# Minibinder variants against a Paenibacillaceae LytTR-type domain

An isoleucine, set among the mostly polar residues of a strand, stood at the centre of the site on this target, an HTH LytTR-type domain-containing protein from Paenibacillaceae. None of the binders was made or assayed; all structures and outcomes were computed.

Target sequence: MMNVGLEERGVYEDLNPYETYFFKIGAHGLVCFHGRNYSIKQRLSAEQTSKLISDPRFYRISTNCYVNLTQVSEIRDNVVWFRDERHGIKTISVPRRNLEQLKRLIPSQRGKVTAGVN

Starting binder, 67 residues: SVPEGRREMERFVRRVIETKEHQGYPARVYSVRAYIRDGTAIFLIVVQYIRDGRISYIEIYFDYNLN

Structure prediction before any mutation:
């Protein structure tokens, strides 16, 4: 156990699934969370899953994939970019039909031209 | 370095275990595997925890840039 000064802000901070970049829901409540330098797969109850997908920060981009709107760095073409200065970039492709709505939900991306939207 | 990556990975995994224990679910590391790909150390950690009398698992991929 490191001293308090060596643990930076302390060892007691909980991991917050609401800070993940995006998550994917598999069969029987198995959810994979994708963060800046990690992926965590665990089973959630139906109640936990329902609470998660109902939170307004998450936008559904496919049958089983949800993007955290508060973590998006940029949308370029049909790809969402999640950038971290220390850990680099993660990306995920967005189906064309979801792209315009996604851009509208993120002010910095609003109004950008998307080829073939119609 | 790989030893630095292992220490950061262990700190991260400790937070995962502490989170489960705060939720009332006893937890422990079940396995750790490591490999290197494209200048990145990749750790695969499986954490076992008990919820409602049942054994469950958390699978973690943790990346550490070696450069």
């Amino acid at each position: 156990m490191m001293n308090v000064g060596l643990e930076e802000r302390g060892v007691y901070e909980d991991l917050n699934p609401y800070e993940t970049y995006f998550f994917k829901i598999g069969a029987h409540g198995l959810v994979c969370f994708h963060g800046r330098n990690y992926s965590i797969k665990q089973r959630l109850s139906a109640e936990q899953t329902s609470k998660l997908i109902s939170d307004p920060r998450f936008y559904r981009i496919s049958t089983n994939c949800y993007v955290n709107l508060t973590q998006v760095s940029e949308i370029r073409d049909n790809v969402v970019w999640f950038r971290d200065e220390r850990h680099g970039i993660k990306t995920i492709s967005v189906p064309r039909r979801n792209l315009e709505q996604l851009k509208r939900l993120i002010p910095s991306q609003r109004g950008k031209v998307t080829a073939g939207v119609n | 370095s790989v030893p630095e990556g292992r220490r950061e990975m262990e700190r991260f995994v400790r937070r995962v275990i502490e989170t489960k224990e705060h939720q009332g679910y006893p937890a422990r590391v079940y396995s750790v595997r490591a490999y290197i790909r494209d200048g990145t150390a990749i750790f695969l950690i499986v954490v076992q925890y008990i919820r409602d009398g049942r054994i469950s698992y958390i699978e973690i991929y943790f990346d550490y840039n070696l450069n």

That isoleucine, the target's Ile40, lay against the binder's Phe12 and Ile60. On binder strand 3, Glu59, Tyr61 and Asp63 paired through backbone hydrogen bonds with target Lys41, Ser39 and Asn37, while helix 1 covered target Leu15 and Tyr38. Each trial was built on and compared with the template, the best design up to that point. Substitutions were carried forward only where stated.

## Strand 3 and its neighbours

Trial 1 changed serine 56 to glutamate and isoleucine 58 to alanine, and ranked far better. Ser56 had lacked a steady partner, whereas Glu56 formed a salt bridge with target Arg43. Ala58 gave up most of isoleucine's packing against target Gln42. The binder shifted, its Arg15 reaching target Asp14 and Glu19 and its Arg51 the backbone of target Arg43. Charge pairing, reduced bulk or both may have helped, and this variant became the template.

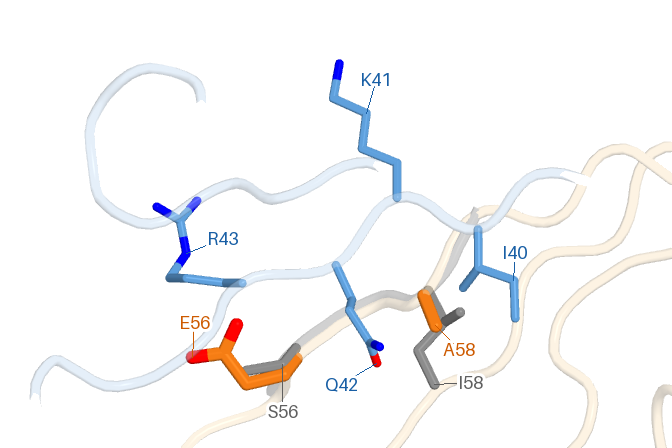
Isoleucine 58 to alanine and serine 56 to glutamate near target Ile40 through Arg43, with old side chains gray, new ones orange and target residues blue. Each close-up shows one of several predicted models, with close polar atoms joined by dashes; only those that persist from model to model count as bonds in the text.

Trial 2 converted lysine 20, glutamate 56 and isoleucine 60 to tyrosine, which the calculation strongly disfavored. The hydrogen bond from Lys20 to target Gln42 vanished, as did the salt bridge to target Arg43, which a neutral ring cannot make. The binder docked differently, with Tyr60 against target Gln42 instead of Ile40.

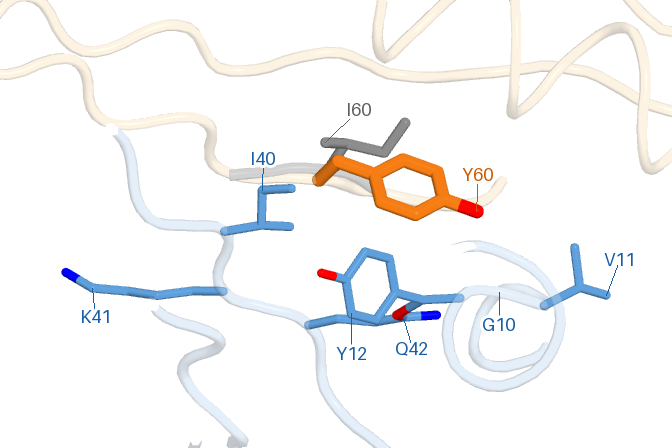
Isoleucine 60 to tyrosine near target Tyr12, Ile40 and Gln42, with the old binder overlaid on the new pose.

In trial 3, tyrosine 25 to serine, arginine 51 to lysine and tyrosine 61 to glutamine were together predicted to be very harmful. Tyr25 had only grazed the target. Lys51 kept the charge but lost arginine's hydrogen bonds to target Arg43 and Gln48. In a different binding arrangement, Gln61 paired with target Lys41 instead of Ser39, suggesting that the strands had changed register.

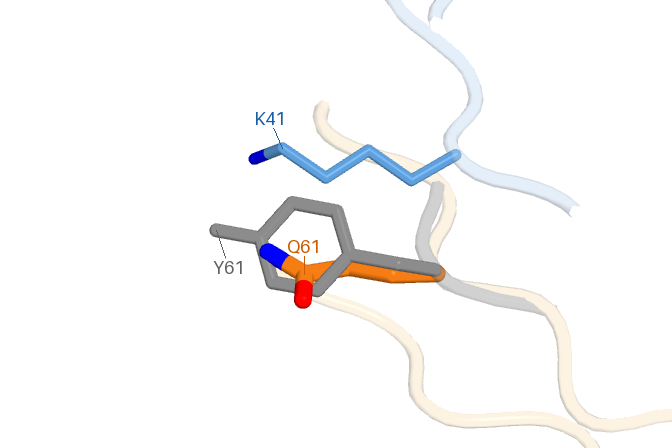
Tyrosine 61 to glutamine beside target Lys41, with the old binder overlaid on the new pose.

Trial 4 combined glutamate 59 to aspartate with tyrosine 61 to glutamine and ranked far worse. The binder again sat differently, and backbone pairing with target Lys41 passed from position 59 to 61. Aspartate and glutamine generally favor strands less than the residues they replaced, which may have unsettled the pairing.

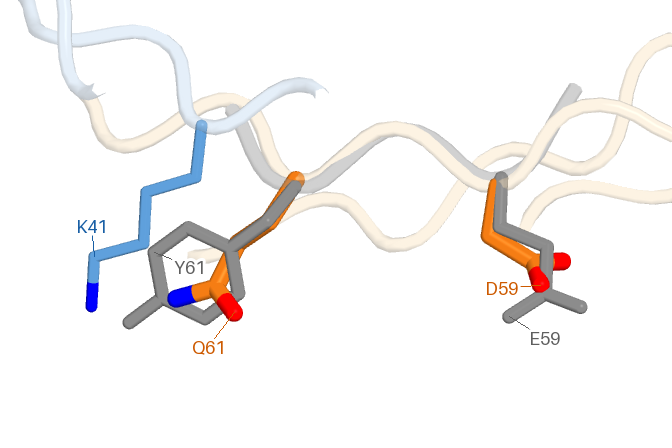
Tyrosine 61 to glutamine and glutamate 59 to aspartate at target Lys41, with the old binder overlaid on the new pose.

## Helix 1 and the flanks of the strand pair

Trial 5 took arginine 15 to lysine, threonine 19 to lysine and glutamate 59 to aspartate; a much weaker binder was expected. Arg15 had hydrogen-bonded to the target backbone at Glu13 and Asp14, rested on Leu15 and formed a salt bridge with Glu19. Lysine, lacking arginine's broad hydrogen-bonding group, merely brushed target Tyr18. Lys19 loosened the contact with target Leu15, and Asp59 lost its pairing with target Lys41.

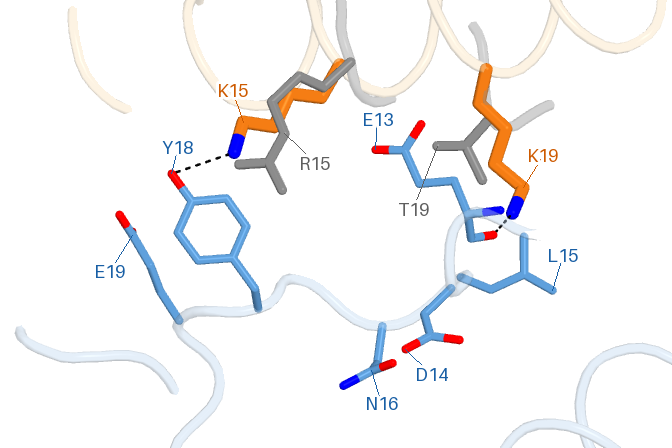
Arginine 15 to lysine and threonine 19 to lysine near target Asp14, Leu15, Tyr18 and Glu19.

With arginine 51 to aspartate, alanine 58 to glutamine and aspartate 63 to lysine, trial 6 ranked worse. Gln58 gained packing against target Ile40 and Gln42 and a hydrogen bond to the latter, while Lys63 preserved the backbone bonds to target Asn37. The short Asp51, however, lost the hydrogen bonds to target Arg43 and Gln48, which may have outweighed the gains.

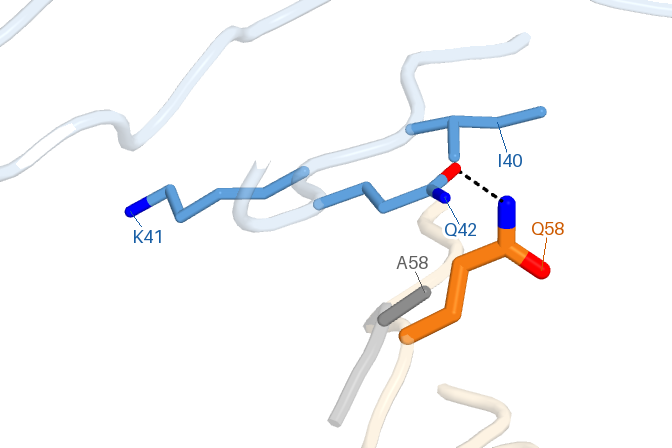
Alanine 58 to glutamine beside target Ile40, Lys41 and Gln42.

Trial 7 changed phenylalanine 12 to leucine, lysine 20 to tyrosine and tyrosine 49 to serine, making binding much less likely by the model. Phe12 had spanned target Leu15, Tyr38 and Ile40, but the smaller leucine held only Tyr38. Ser49 dropped a marginal contact. Tyr20 met target Gln42 and Arg43, and salt bridges appeared elsewhere, but binder Arg15 and Arg51 lost hydrogen bonds.

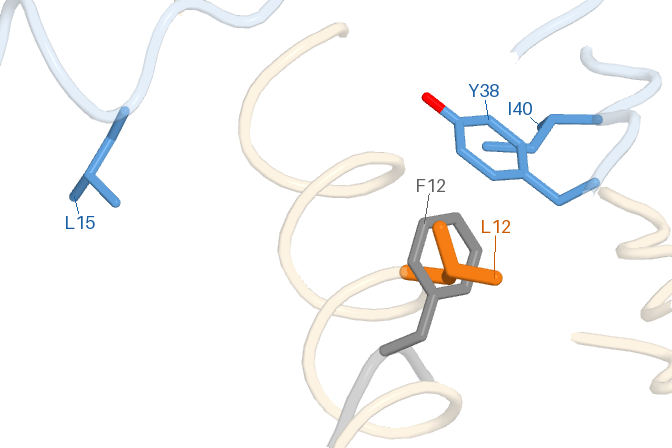
Phenylalanine 12 to leucine among target Leu15, Tyr38 and Ile40.

Trial 8, comprising phenylalanine 12 to leucine, glutamate 18 to leucine and aspartate 63 to alanine, ranked far worse. Leu18 removed a negative charge from the vicinity of target Asp14, but Leu12 retained only target Ile40. The binder docked differently, with Ala63 pairing to target Ser39 instead of Asn37. Both Leu12 variants suggested that this hydrophobic patch suited a broad ring, though neither isolated the substitution.

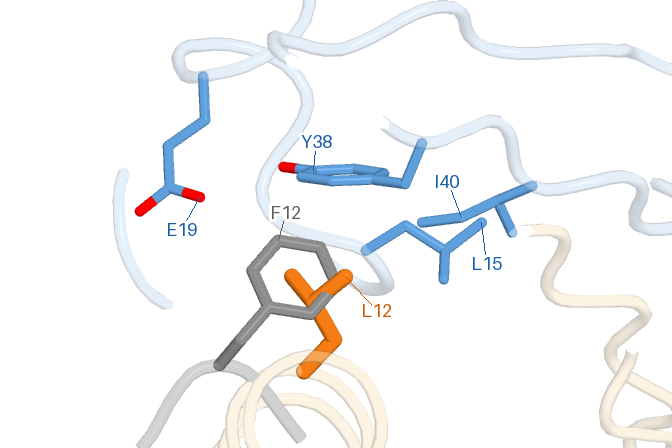
Phenylalanine 12 to leucine near target Leu15, Glu19, Tyr38 and Ile40.

Arginine 51 to glutamine and phenylalanine 62 to lysine, in trial 9, were heavily disfavored by the calculation. Gln51 still hydrogen-bonded to target Gln48 but no longer to the backbone of Arg43. The flexible Lys62 only skimmed target Asn37, where the ring had packed. As the binder moved, its Arg15 also parted from target Asp14 and Glu19.

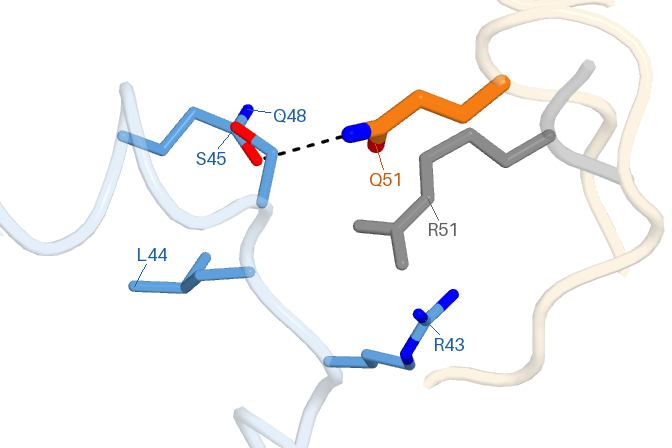
Arginine 51 to glutamine near target Arg43, Leu44, Ser45 and Gln48.

## The later turns of helix 1 and the adjoining sheet

Trial 10 changed threonine 19 to phenylalanine, lysine 20 to glutamine and tyrosine 49 to serine, a set predicted to be helpful. Thr19 had rested on target Leu15, whereas Phe19 lay across the target's Asn16, Pro17 and Tyr18 loop. Position 20 switched its hydrogen bond from target Gln42 to Tyr18, and Ser49 gave up a faint contact. Binder Phe12 left target Leu15 and Ile40 and, along with binder Val16, settled against Pro17. Aromatic rings pack well on proline, a plausible source of the gain, though no substitution was tested alone. All three entered the template.

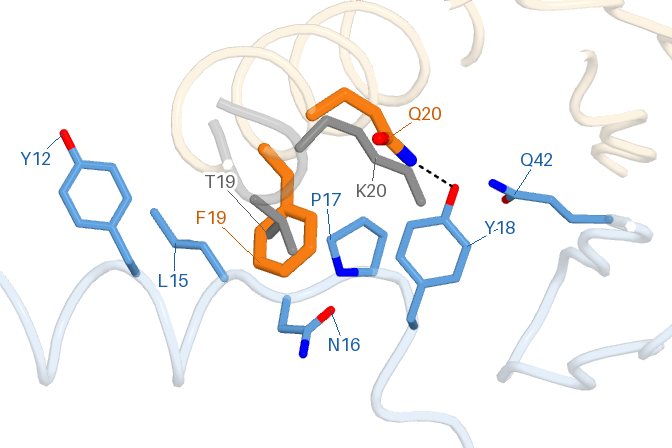
Threonine 19 to phenylalanine and lysine 20 to glutamine near target Leu15 through Tyr18 and Gln42.

In trial 11, valine 16 to isoleucine and phenylalanine 19 to methionine ranked far worse. Ile16 met target Tyr18 instead of Pro17, Met19 kept only Pro17, and binder Phe12 lost that proline. Both replacements were hydrophobic, so shape probably mattered here.

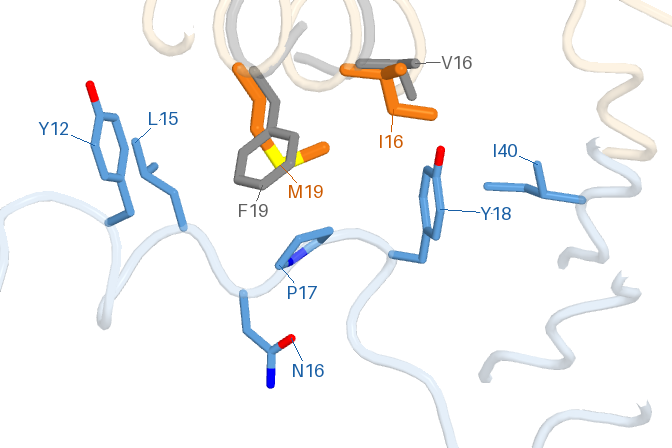
Phenylalanine 19 to methionine and valine 16 to isoleucine near target Asn16, Pro17 and Tyr18.

Trial 12 brought together phenylalanine 19 to serine, histidine 22 to arginine and glutamate 59 to aspartate, and was expected to bind much more weakly. Asp59 stayed paired with target Lys41 this time, and Arg22 lost only a glancing contact with target Tyr12. The likelier cost lay at the target loop: the small Ser19 made no lasting contact, and binder Phe12 and Val16 came away from Pro17.

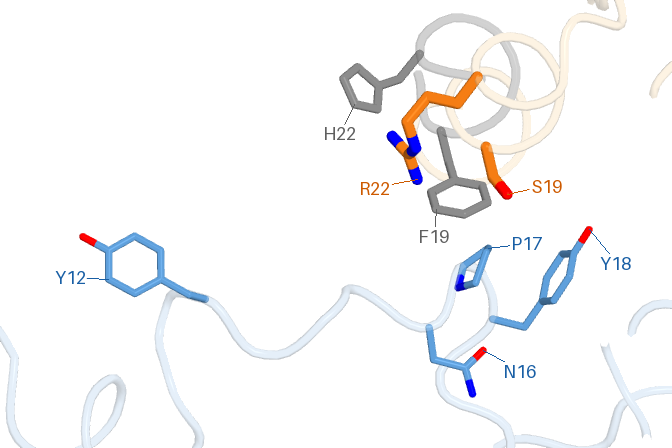
Phenylalanine 19 to serine and histidine 22 to arginine near target Tyr12, Asn16, Pro17 and Tyr18.

For trial 13, phenylalanine 19 to serine with tyrosine 61 to glutamine, the predicted harm was large. Gln61 kept its pairing with target Ser39, but Ser19 moved to target Asp14, and contacts with Pro17 and Tyr18 were lost. Binder Phe12 returned to target Leu15 and Ile40, apparently too little compensation.

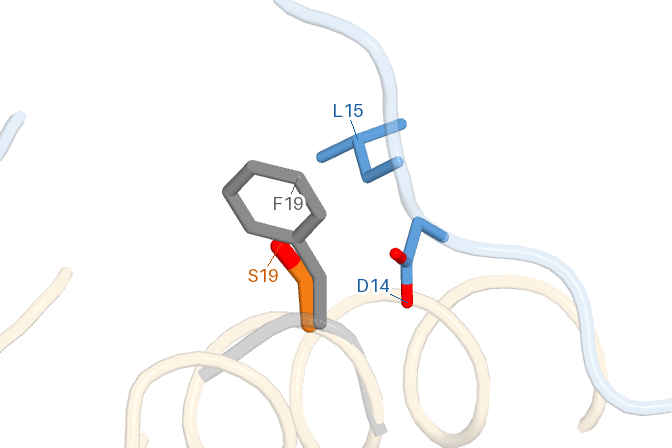
Phenylalanine 19 to serine near target Asp14 and Leu15, with the old binder overlaid on the new pose.

Trial 14 changed glutamine 20 to valine and glutamate 59 to tyrosine, and ranked far worse. Tyr59 maintained the backbone pairing with target Lys41, though without a complementary charge. Valine's nonpolar side chain could not replace the hydrogen bond to target Tyr18, and the shifted helix lost packing at target Asn16 and Pro17.

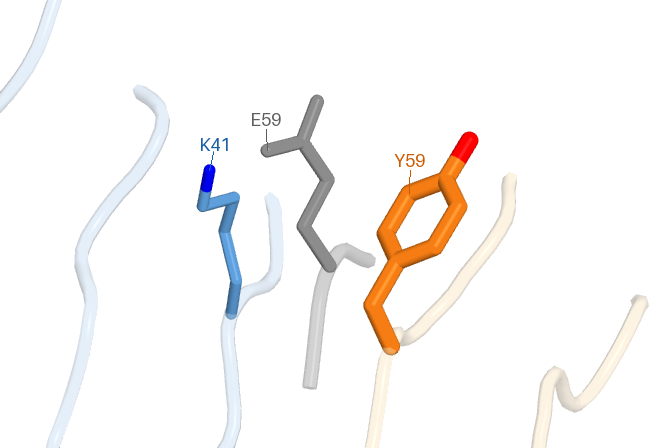
Glutamate 59 to tyrosine beside target Lys41.

## Across strand 3 and helix 1

Glutamate 59 to aspartate and tyrosine 61 to glutamate left trial 15 less likely to bind, by the model. Glu61 abandoned target Ser39, took over the pairing with Lys41 from position 59 and added a salt bridge to that lysine. Meanwhile, binder Phe19 and Gln20 lost target Tyr18, so the new charge pair seemed not to repay the displacement.

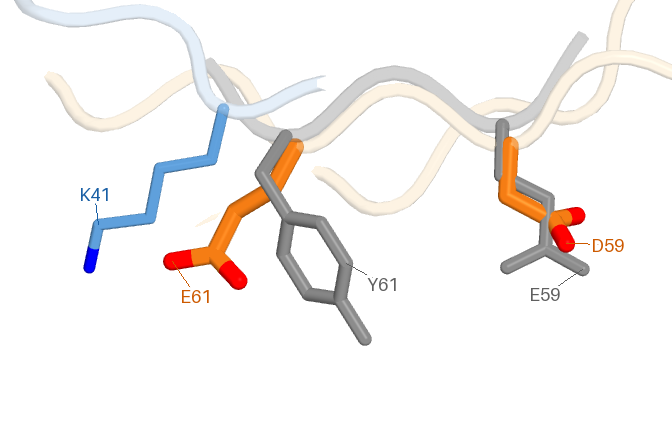
Tyrosine 61 to glutamate and glutamate 59 to aspartate at target Lys41, with the old binder overlaid on the new pose.

Trial 16, histidine 22 to tryptophan with isoleucine 60 to leucine, was strongly disfavored by the calculation. The substituted residues' contacts did not explain this: Trp22 gained packing against target Arg9 and Tyr12, and Leu60 stayed on target Ile40. The cost may have been indirect, since binder Phe12 and Val16 lost target Pro17 and Phe19 lost target Asn16.

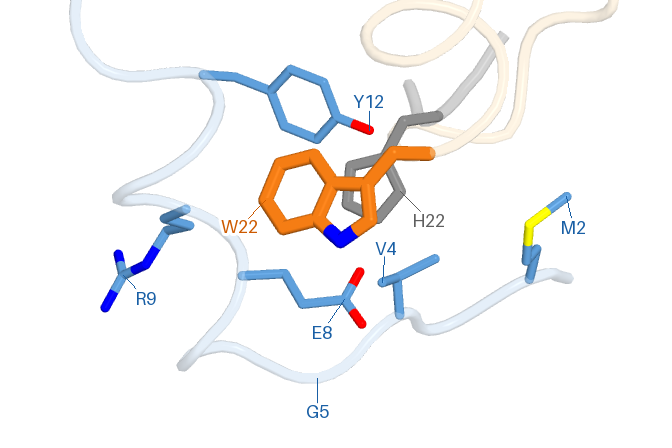
Histidine 22 to tryptophan near target Glu8, Arg9 and Tyr12.

In trial 17, phenylalanine 19 to tyrosine and aspartate 63 to leucine were predicted to be harmless, ranking about level with the template. Tyr19 covered the same target loop residues, and Leu63 kept the bonds to target Asn37. A conserved ring at one position and bonding through the backbone at the other probably explained the tolerance. The template stayed unchanged.

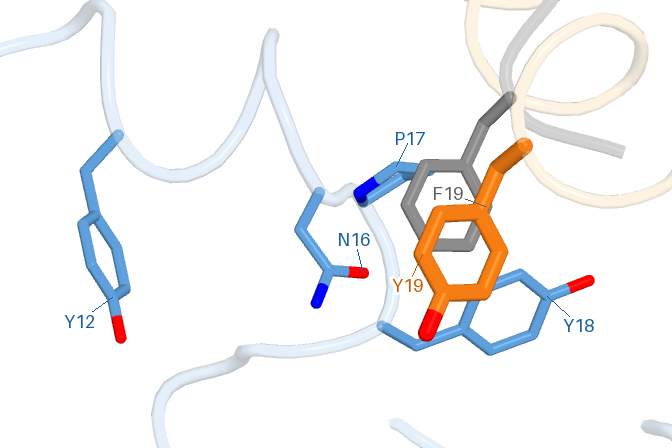
Phenylalanine 19 to tyrosine near target Tyr12, Asn16, Pro17 and Tyr18.

Trial 18 changed arginine 51 to lysine and tyrosine 61 to glutamine, and ranked far worse. In the template, Arg51 had only brushed target Gln42 and Gln48, while Tyr61 paired with target Ser39. The variant could not be placed reliably, so its contacts offered no explanation.

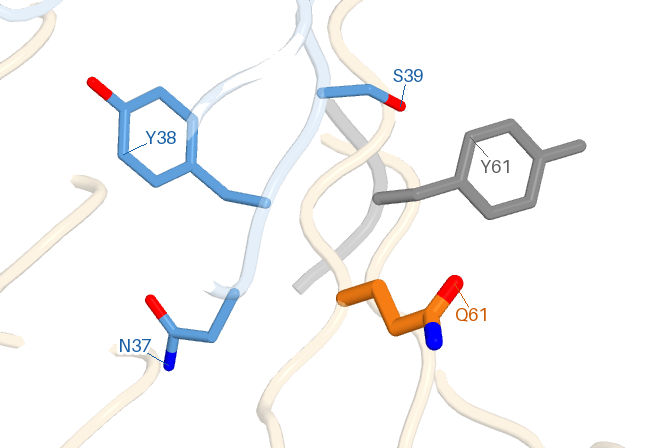
Tyrosine 61 to glutamine near target Asn37, Tyr38 and Ser39, with the variant overlaid on the template's pose.

## The whole interface

The best design came from trial 10 and ranked far better than the start. It carried Phe19, Gln20, Ser49, Glu56 and Ala58, and its interface was predicted with confidence.

Final sequence: SVPEGRREMERFVRRVIEFQEHQGYPARVYSVRAYIRDGTAIFLIVVQSIRDGRIEYAEIYFDYNLN

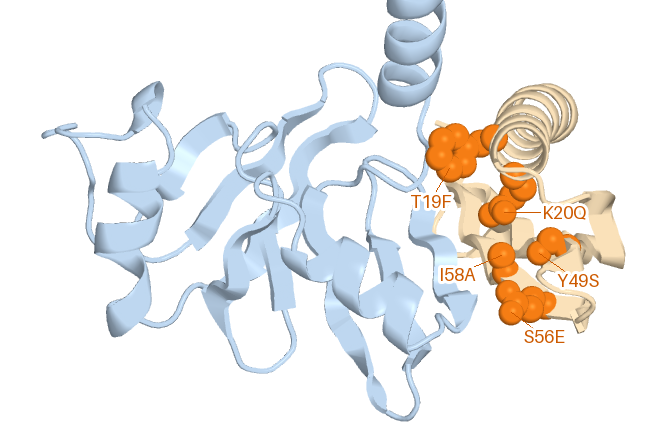
The final complex, with the target pale blue, the binder pale orange and side chains that differ from the start as orange spheres.

The predictions favored a binder whose positions 59, 61 and 63 paired with target Lys41, Ser39 and Asn37. The preferred strand had glutamate at 56 and 59, a small residue at 58, isoleucine at 60 against target Ile40, and aromatic rings at 61 and 62; position 63 also accepted leucine. On the helix, they favored phenylalanine at 12, valine at 16 and phenylalanine or tyrosine at 19 around target Pro17, with glutamine at 20 hydrogen-bonding to target Tyr18.

Because substitutions always came in groups, these preferences remained inferences. The calculations disfavored variants that replaced arginine at 15 or 51, removed the rings at 12, 19 or 61, altered the strand register or drew the helix off the target's proline loop, even when new contacts appeared elsewhere.